# Antibody mutations at a helix of tropinone reductase

A threonine near the start of a helix sat in the middle of this site, with loops from both antibody chains gathered around it. The target was a tropinone reductase sequence from flowering plants, possibly only part of the enzyme, and the binder was an antibody Fv. All structures and binding effects described here came from computation, and none from measurement.

Target sequence: MDGFSKDKRWNLQGMTALVTGGTKGIGYAIVEELAGLGARVHTCSRTITELNDCLLEWKAKGFRVTGSVCDVSNQAQREKLLNAVSSEFNGKLNVLIFQS

Starting heavy and light chains: VH: DVQLQESGPSLVKPSQTLSLTCSVTGDSISGLGWSWIRKFPGNRLEYMGYVLNEEKTYYNPSLKSRISITRDTSKNQYYLDLNSVTTEDTATYYCANGAGRYWGQGTLVTVSA VL: DIVLTQSPATLSVTPGNSVSLSCRASQSTDLEVHWYQQKSHESPRLLIKFDNELMSGIPSRFSGSGSGTDFTLSINSVETEDFGMYFCQQDSVNSVTFGGGTKLEIK

Modelled complex:
């Protein structure tokens, strides 16, 4: 191994990601994969129930995941989401994944 | 496992502010959502609101001018403040996690002169 | 706000029989409901989330169904420990509301 680019692909320590719709289906799998590789992930859901369940589960796995309750089809809510992401990641976002 | 416990006064006079504390043990409250719900005489439940982070709150519109939900992560507590109470605010108040899986035992608050 | 109307207000049942509790929403979009049980002197207990996902530790005689505006909690072969209040709840970005409840009592 020992520091070649293929190993860097599987270690996302220091990377930041926003995954919308990350509490269900494919989005959930994406959050699990990115956070499991060491990335900091911010996600969102339209419901506090689903978001809170996922955040609790991910926290128990040692993943660094944060979230917002957001309907990404709404402009004002998208703006609030981006402000939350900026605050959480100190203005640095490496990966953006829109998932519905 | 996660446990929640309500504390605060059991009697509040009309026009005062009702202030309750939820103490959480078994996990940190940071990064998670936390709710207040109340049950009126006659068995009607009302969702009052939640706090997820300091800037991410939801308040029931019927309470929005009177309600504040805040938290203190260093004490692992979150709080309900309900201003200008009337006898119609007499209820059992519950704290719960945002997903509704963990609930406190509830505390009866009576609003009476 | 989204109003959830539960019916009947009271339902009397002999243990062993099956019942269905109705929850009807005032709006018919991508709404999903959660179901809670509350027995006397206890806190609410989440039974079912997202219409039909049975929570761990809840007996399989409980099930949920429905879509659009009409949602149902079913209890197959009611047991004496099942009586109490049942509430539906919805949550969305701008609205979290409970239904008015159905009291399930032994006939």
């Amino acid at each position: 191994m020992d520091g070649f680019s293929k190993d860097k692909r599987w270690n996302l320590q220091g990377m930041t990601a926003l995954v919308t719709g990350g509490t269900k289906g494919i989005g959930y799998a994406i959050v699990e994969e990115l956070a499991g590789l060491g990335a900091r992930v911010h996600t969102c859901s339209r419901t506090i129930t689903e978001l809170n369940d996922c955040l609790l589960e991910w926290k128990a796995k040692g993943f660094r995941v944060t979230g917002s309750v957001c309907d990404v089809s709404n402009q004002a809510q998208r703006e609030k989401l981006l402000n939350a992401v900026s605050s959480e990641f100190n203005g640095k976002l490496n990966v953006l994944i829109f998932q519905s | 496992d996660v446990q929640l416990q309500e504390s605060g006064p059991s009697l509040v006079k009309p026009s005062q502010t009702l202030s309750l504390t939820c103490s959480v043990t078994g996990d940190s409250i940071s990064g998670l959502g936390w709710s207040w719900i109340r049950k009126f005489p006659g068995n009607r439940l009302e969702y009052m609101g939640y706090v997820l982070n300091e800037e991410k709150t939801y308040y029931n519109p019927s309470l929005k001018s009177r309600i504040s939900i805040t938290r203190d992560t260093s004490k692992n507590q979150y709080y309900l403040d309900l201003n200008s109470v009337t006898t119609e605010d007499t209820a059992t108040y519950y704290c719960a996690n945002g997903a509704g899986r963990y609930w406190g035992q509830g505390t009866l608050v009576t609003v009476s002169a | 706000d989204i109003v959830l109307t539960q019916s009947p207000a009271t339902l009397s049942v002999t243990p062993g029989n099956s019942v269905s509790l109705s929850c009807r929403a005032s709006q018919s979009t991508d709404l999903e409901v959660h179901w809670y049980q509350q027995k006397s002197h206890e806190s609410p207990r989440l039974l079912i989330k997202f219409d039909n996902e049975l929570m761990s530790g809840i007996p399989s005689r409980f099930s949920g169904s429905g879509s659009g505006t009409d949602f149902t909690l079913s209890i197959n072969s009611v047991e004496t420990e099942d009586f109490g209040m049942y509430f539906c709840q919805q949550d969305s970005v701008n609205s979290v509301t409970f239904g008015g409840g159905t009291k399930l009592e032994i006939k």

Numbering ran sequentially along each chain. The threonine was target T49, on a helix that also presented I48, N52, D53, L55, L56 and K59. Target R46 and T47 lay in the preceding loop, and G67 to V69 in a nearby strand. Each round was compared with the reference, the best design up to that point.

## Round 1: heavy-chain L32I and G98L

The L32I and G98L changes together were predicted to hurt binding badly. In the reference, heavy-chain L32 in CDR-H1 packed against target L55 and L56, while G98 in CDR-H3 only grazed target I48, T49 and N52. The variant could not be placed reliably on the target, so contacts could not show which mutation was responsible. The starting design remained the reference.

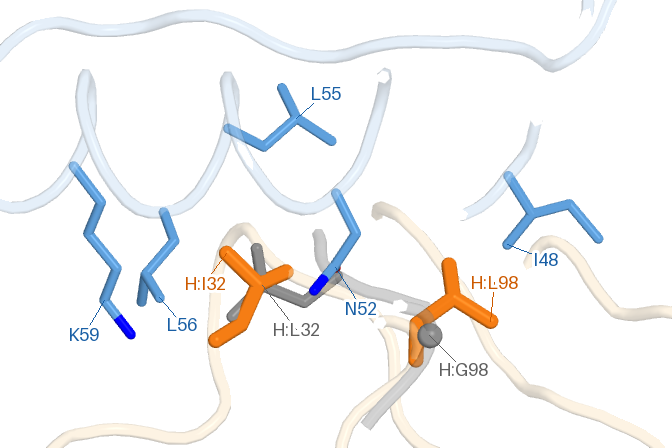
Heavy-chain L32I and G98L near target I48, N52, L55, L56 and K59, with old side chains gray, new ones orange and target residues blue. Here and below, any dashes link polar atoms that lie close in one sampled model; the discussion ignores those that don't recur across predictions.

## Round 2: heavy-chain K56Y and A99H

The predicted effect of K56Y with A99H was weaker binding. Heavy-chain K56 in CDR-H2 had hydrogen-bonded to target S68 and the G67 backbone, whereas tyrosine rested against target K80 instead. In CDR-H3, A99 had touched only target T49, and histidine extended to N52, D53 and L56 as well. Lost hydrogen bonds or crowding at the helix could each have been the cost. Neither mutation was kept.

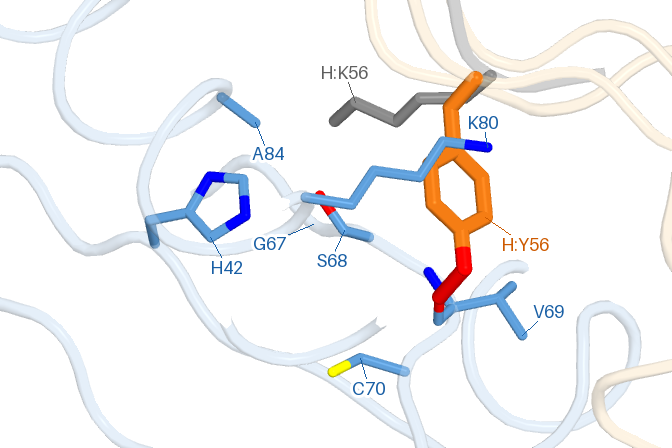
Heavy-chain K56Y with target H42, G67 to C70, K80 and A84.

## Round 3: heavy-chain A99S

With A99S in place, predicted binding rose. Serine preserved the packing against target T49 and added a hydrogen bond to target D53. Its hydroxyl probably gave the carboxylate a partner while demanding little more room than alanine. This design became the reference.

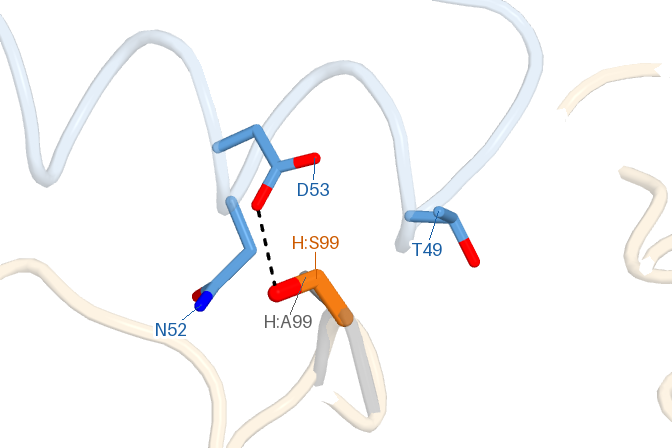
Heavy-chain A99S with target T49, N52 and D53.

## Round 4: heavy-chain S30R and Y50F

It seemed that S30R with Y50F left modelled affinity far lower. Heavy-chain S30 in CDR-H1 had made a backbone hydrogen bond to target K59, and Y50 in CDR-H2 had packed against target I48. No dependable bound arrangement emerged for the variant. Arginine brought positive charge near a lysine and phenylalanine removed a hydroxyl, but their effects could not be separated. Both were dropped.

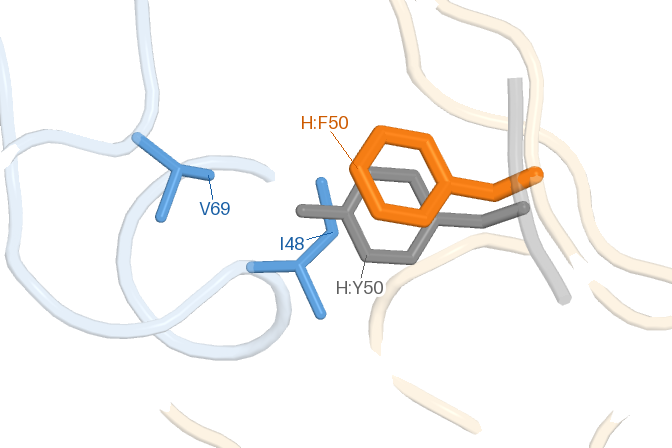
Heavy-chain Y50F with target I48 and V69.

## Round 5: light-chain D91P

D91P was evaluated for its effect on binding, and the computed call was neutral. Light-chain D91 in CDR-L3 had packed against target T47 and I48 and hydrogen-bonded to T49 and the backbone of I48 and T49. Such an acid suits the exposed amides at the start of a helix, yet proline, which kept only the T47 packing, did about as well.

New packing may have compensated, with light-chain L31 and F50 reaching target T47 and heavy-chain R101 settling against target D53, although light-chain E32 lost its salt bridge to target K24. The reference was unchanged.

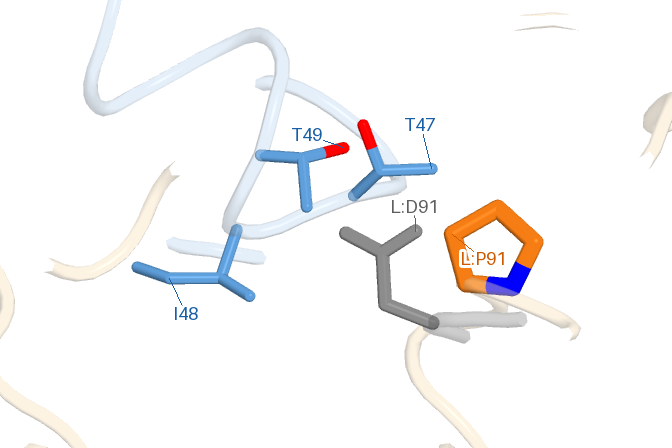
Light-chain D91P with target T47, I48 and T49.

## Round 6: heavy-chain Y50M and light-chain D91T

What Y50M and D91T did to predicted binding was weaken it sharply. They replaced the aromatic ring against target I48 and the acid at the start of the helix, and the resulting complex was too uncertain to read. Since proline had been tolerated at light-chain 91, loss of the acid alone seemed an insufficient explanation. Heavy-chain Y50 had now been altered in both this round and round 4, but never alone. The pair was discarded.

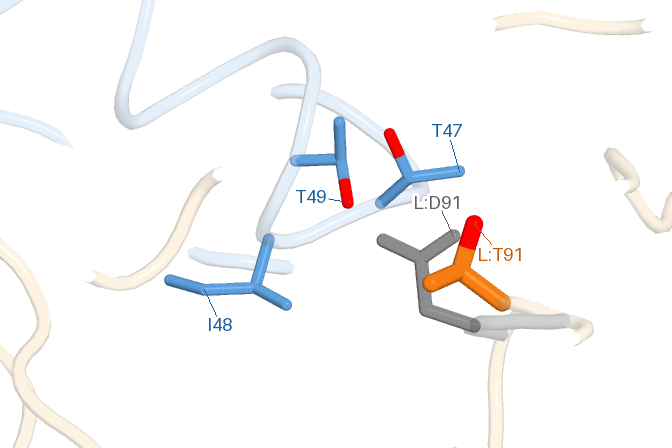
Light-chain D91T, laid onto the earlier design's pose, with target T47, I48 and T49.

## Round 7: heavy-chain N97V

The N97V change was predicted to hurt binding. Heavy-chain N97 in CDR-H3 had only brushed target N52, and valine made similarly faint contact with N52 and L56. Nearby, heavy-chain S99 lost its T49 packing and D53 hydrogen bond. The asparagine may therefore have helped shape the loop that presented S99, and it was retained.

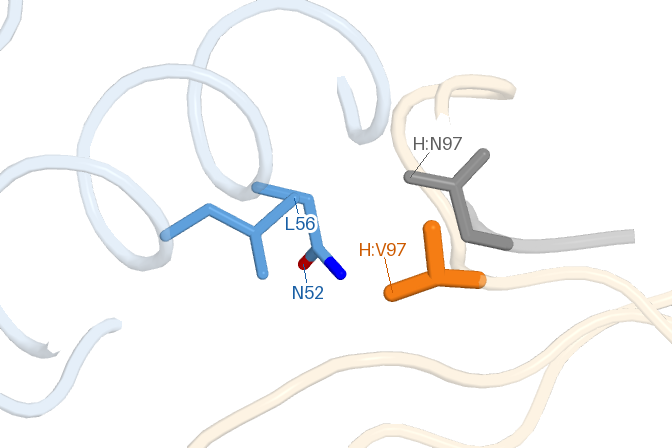
Heavy-chain N97V with target N52 and L56.

## Round 8: heavy-chain K56S and light-chain D91E

The computed effect of K56S with D91E was stronger binding. Heavy-chain K56 had only packed against target S68 in the current reference, and serine made no persistent contact. Light-chain E91 gave up the I48 packing but kept the T47 contact and the hydrogen bonds to target T49 and the helix backbone.

Light-chain E32 gained packing on target T47 but lost its K24 salt bridge, and light-chain D30 and V93 lost polar links to target R46. These contacts did not readily explain the gain, and neither mutation could be credited alone. Both entered the reference.

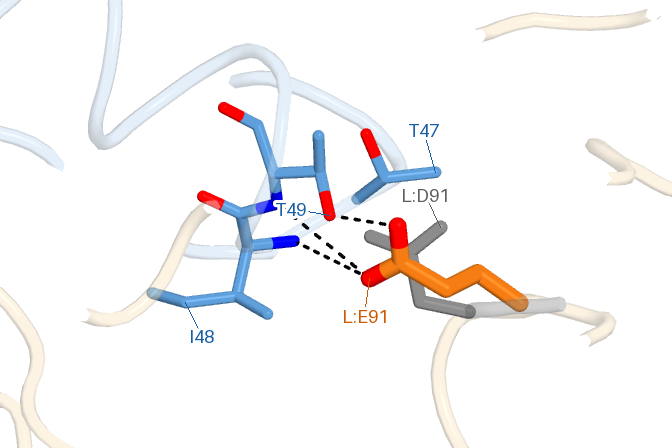
Light-chain D91E with target T47, I48 and T49.

## Round 9: heavy-chain G98L

With G98L in place, predicted binding fell steeply. Leucine packed against target I48 and N52, which glycine had scarcely reached, but heavy-chain S99 lost its hydrogen bond to target D53. A few new contacts elsewhere, including a hydrogen bond from light-chain H34 to target T49, did not make up for the change. Glycine probably supplied clearance or a backbone shape that CDR-H3 needed, and it stayed.

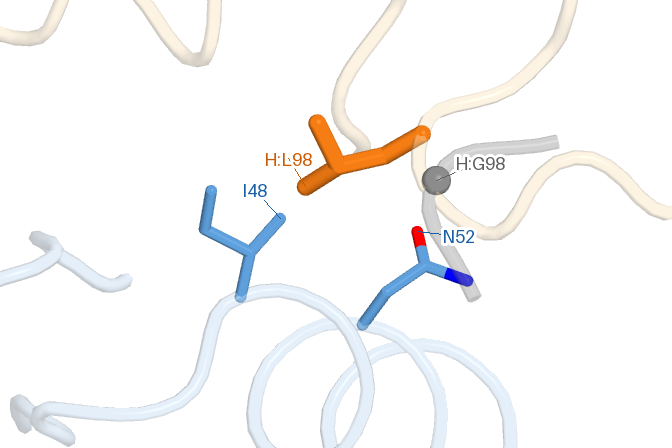
Heavy-chain G98L with target I48 and N52.

## Round 10: heavy-chain L32I and G98L on the updated reference

It seemed that L32I with G98L again left predicted affinity far lower. Heavy-chain I32 packed against target L55 and L56 just as leucine had. L98 pressed on target I48 and N52, while S99 lost its contacts with both T49 and D53. G98L had produced a large loss by itself, so it could account for this result, leaving the effect of L32I unknown. Neither was carried forward.

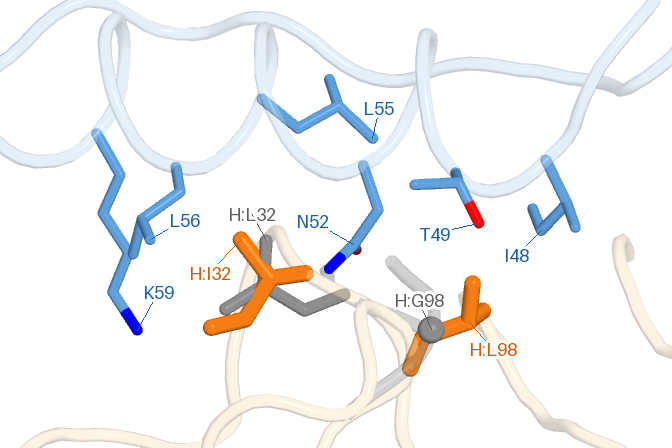
Heavy-chain L32I and G98L with target I48, T49, N52, L55, L56 and K59.

## Round 11: heavy-chain S28R and S99I

S28R and S99I were evaluated together, and the computed call on binding was unfavorable. Heavy-chain S28 in CDR-H1 had made a backbone hydrogen bond to target K59. Arginine hardly reached that lysine, and the neighboring bond from heavy-chain S30 also vanished. I99 packed against target T49, N52 and D53 but had no hydroxyl to offer the acid. Either polar loss might have outweighed the added packing, and the reference stood.

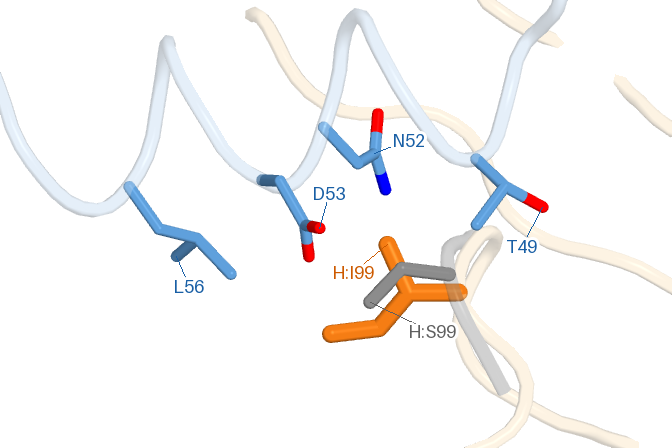
Heavy-chain S99I with target T49, N52, D53 and L56.

## Round 12: heavy-chain D27E and light-chain L31K

What D27E and L31K did to predicted binding was strengthen it. In CDR-H1, glutamate preserved the salt bridge to target K59 and added packing against L56 and K59, plausibly through its extra methylene. Light-chain 31 in CDR-L1 made no lasting contact as either leucine or lysine.

Elsewhere, light-chain D30 recovered its salt bridge to target R46, and heavy-chain L52 and R101 gained packing on target I48 and D53, respectively. D27E offered the more direct explanation, but it was not tested alone. The pair became part of the reference.

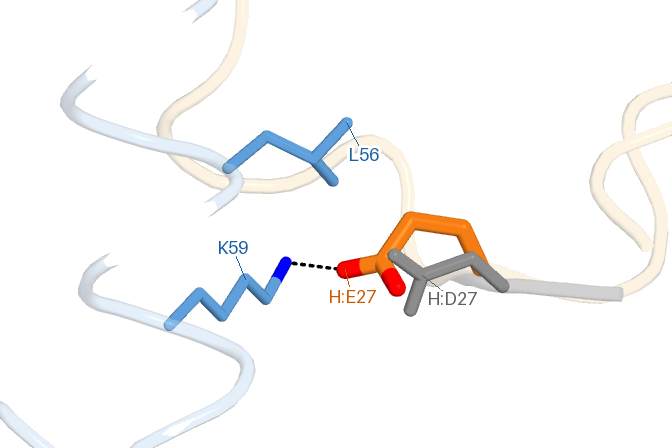
Heavy-chain D27E with target L56 and K59.

## Round 13: heavy-chain G33R

The G33R change was predicted to hurt binding severely. Heavy-chain 33 in CDR-H1 kept its backbone hydrogen bond to target N52, and the arginine reached target I48, V69 and the G67 backbone. CDR-H2 lost contacts with those same residues: heavy-chain L52 with I48, Y50 with V69, and N53 with G67. Arginine apparently displaced an existing fit between helix and strand, so glycine was kept.

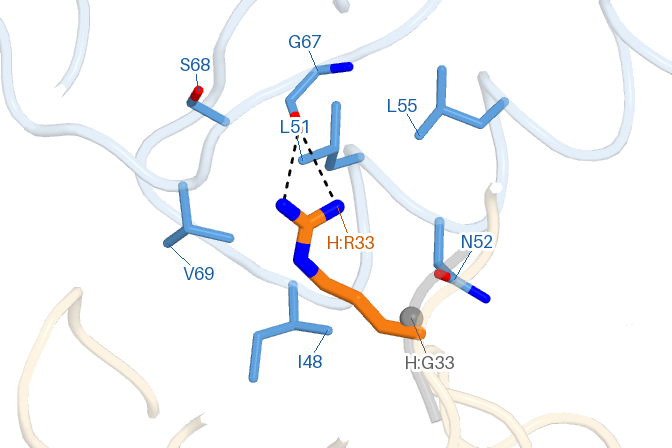
Heavy-chain G33R with target I48, L51, N52, L55 and G67 to V69.

## Round 14: heavy-chain S99H

The expected effect of S99H was much weaker binding. Histidine packed against target T49, N52 and D53 without reproducing serine's hydrogen bond. Heavy-chain N53 and S56, which bonded to the target strand's backbone in this reference, lost their hold, and light-chain K31 came close to the like-charged target R46. The ring seemed to shift the wider interface, and it was not adopted.

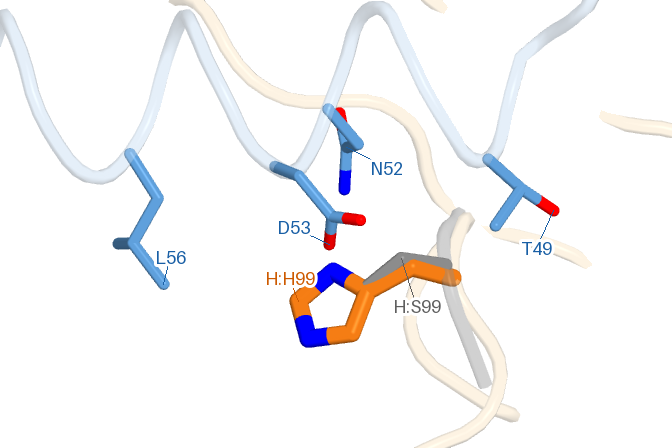
Heavy-chain S99H with target T49, N52, D53 and L56.

## Round 15: heavy-chain S99L

With S99L in place, predicted binding fell sharply. Leucine packed against target T49 and D53, putting a nonpolar group where the acid had had a hydrogen-bond partner. CDR-H2 also loosened, as heavy-chain Y50 and S56 lost target V69 and heavy-chain E55 lost target A84. Bulk and lost polarity probably both contributed. Serine stayed.

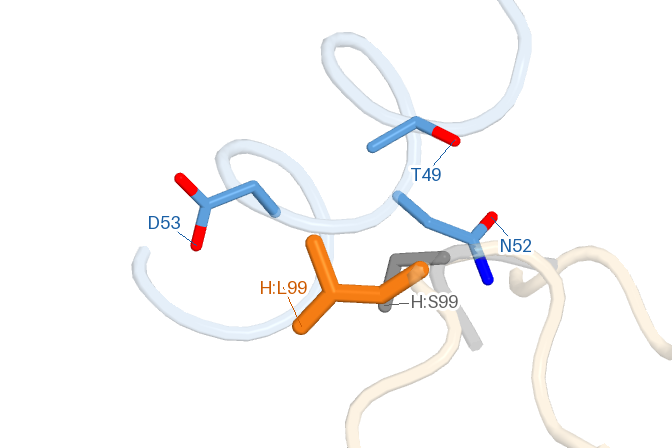
Heavy-chain S99L with target T49, N52 and D53.

## Round 16: heavy-chain S56G and S99R

It seemed that S56G with S99R left predicted affinity far lower. Glycine lost the hydrogen bond from heavy-chain 56 to the target V69 backbone. R99 left target T49, packed against N52, D53 and L56, and formed a salt bridge with D53, while heavy-chain R101 lost its own. The new bridge thus appeared merely to replace an existing one. The mutations were not separated, and neither was kept.

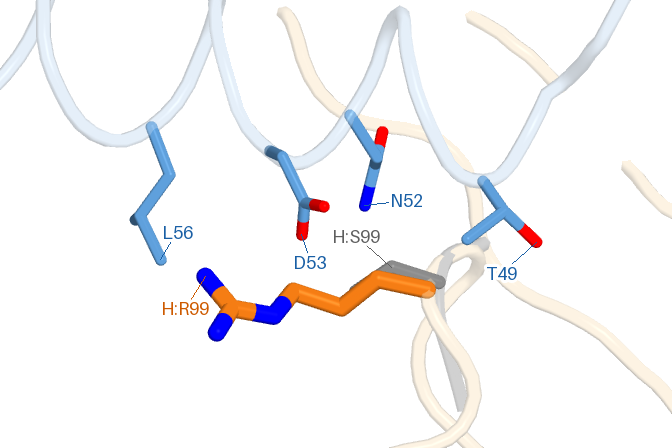
Heavy-chain S99R with target T49, N52, D53 and L56.

## The final design

The best design was the reference from round 12, carrying heavy-chain D27E, K56S and A99S and light-chain L31K and D91E. It was predicted to bind far better than the start, with a confidently modelled interface.

Final heavy and light chains: VH: DVQLQESGPSLVKPSQTLSLTCSVTGESISGLGWSWIRKFPGNRLEYMGYVLNEESTYYNPSLKSRISITRDTSKNQYYLDLNSVTTEDTATYYCANGSGRYWGQGTLVTVSA VL: DIVLTQSPATLSVTPGNSVSLSCRASQSTDKEVHWYQQKSHESPRLLIKFDNELMSGIPSRFSGSGSGTDFTLSINSVETEDFGMYFCQQESVNSVTFGGGTKLEIK

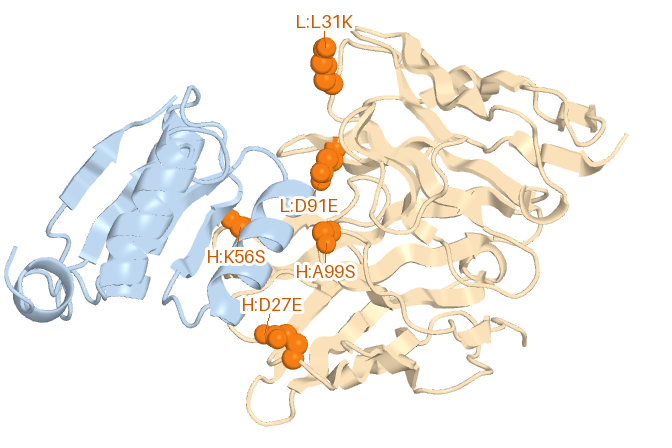
The whole final complex, with the target pale blue, the binder pale orange and side chains that differ from the start as orange spheres.

## What the predictions favored

At the center, the predictions favored a small hydrogen-bonding residue, serine, at heavy-chain 99, between target T49 and D53. Heavy-chain R101 and light-chain framework K49 already supplied salt bridges to D53, and light-chain H34 and F50 covered T49. Glutamate at light-chain 91 bonded to the start of the helix, although the neutral proline result suggested that an acid there was not essential.

Toward the edges, the favored design met basic residues with acids: heavy-chain E27 at target K59, and light-chain D30 and E32 at target R46. Heavy-chain S28 and S30 added backbone bonds to K59. Nonpolar packing came from heavy-chain L32 on target L55 and L56, heavy-chain Y50 and L52 on target I48, and light-chain V93 on target V69 to D71. Small polar residues, heavy-chain N53 and S56, held the strand's backbone.

The predictions argued against bulky replacements for heavy-chain G33, G98 and S99, against valine in place of heavy-chain N97 and, less certainly, against replacing heavy-chain Y50. Larger side chains near the helix often touched more of the target, yet they disrupted neighboring contacts and were predicted to bind less well.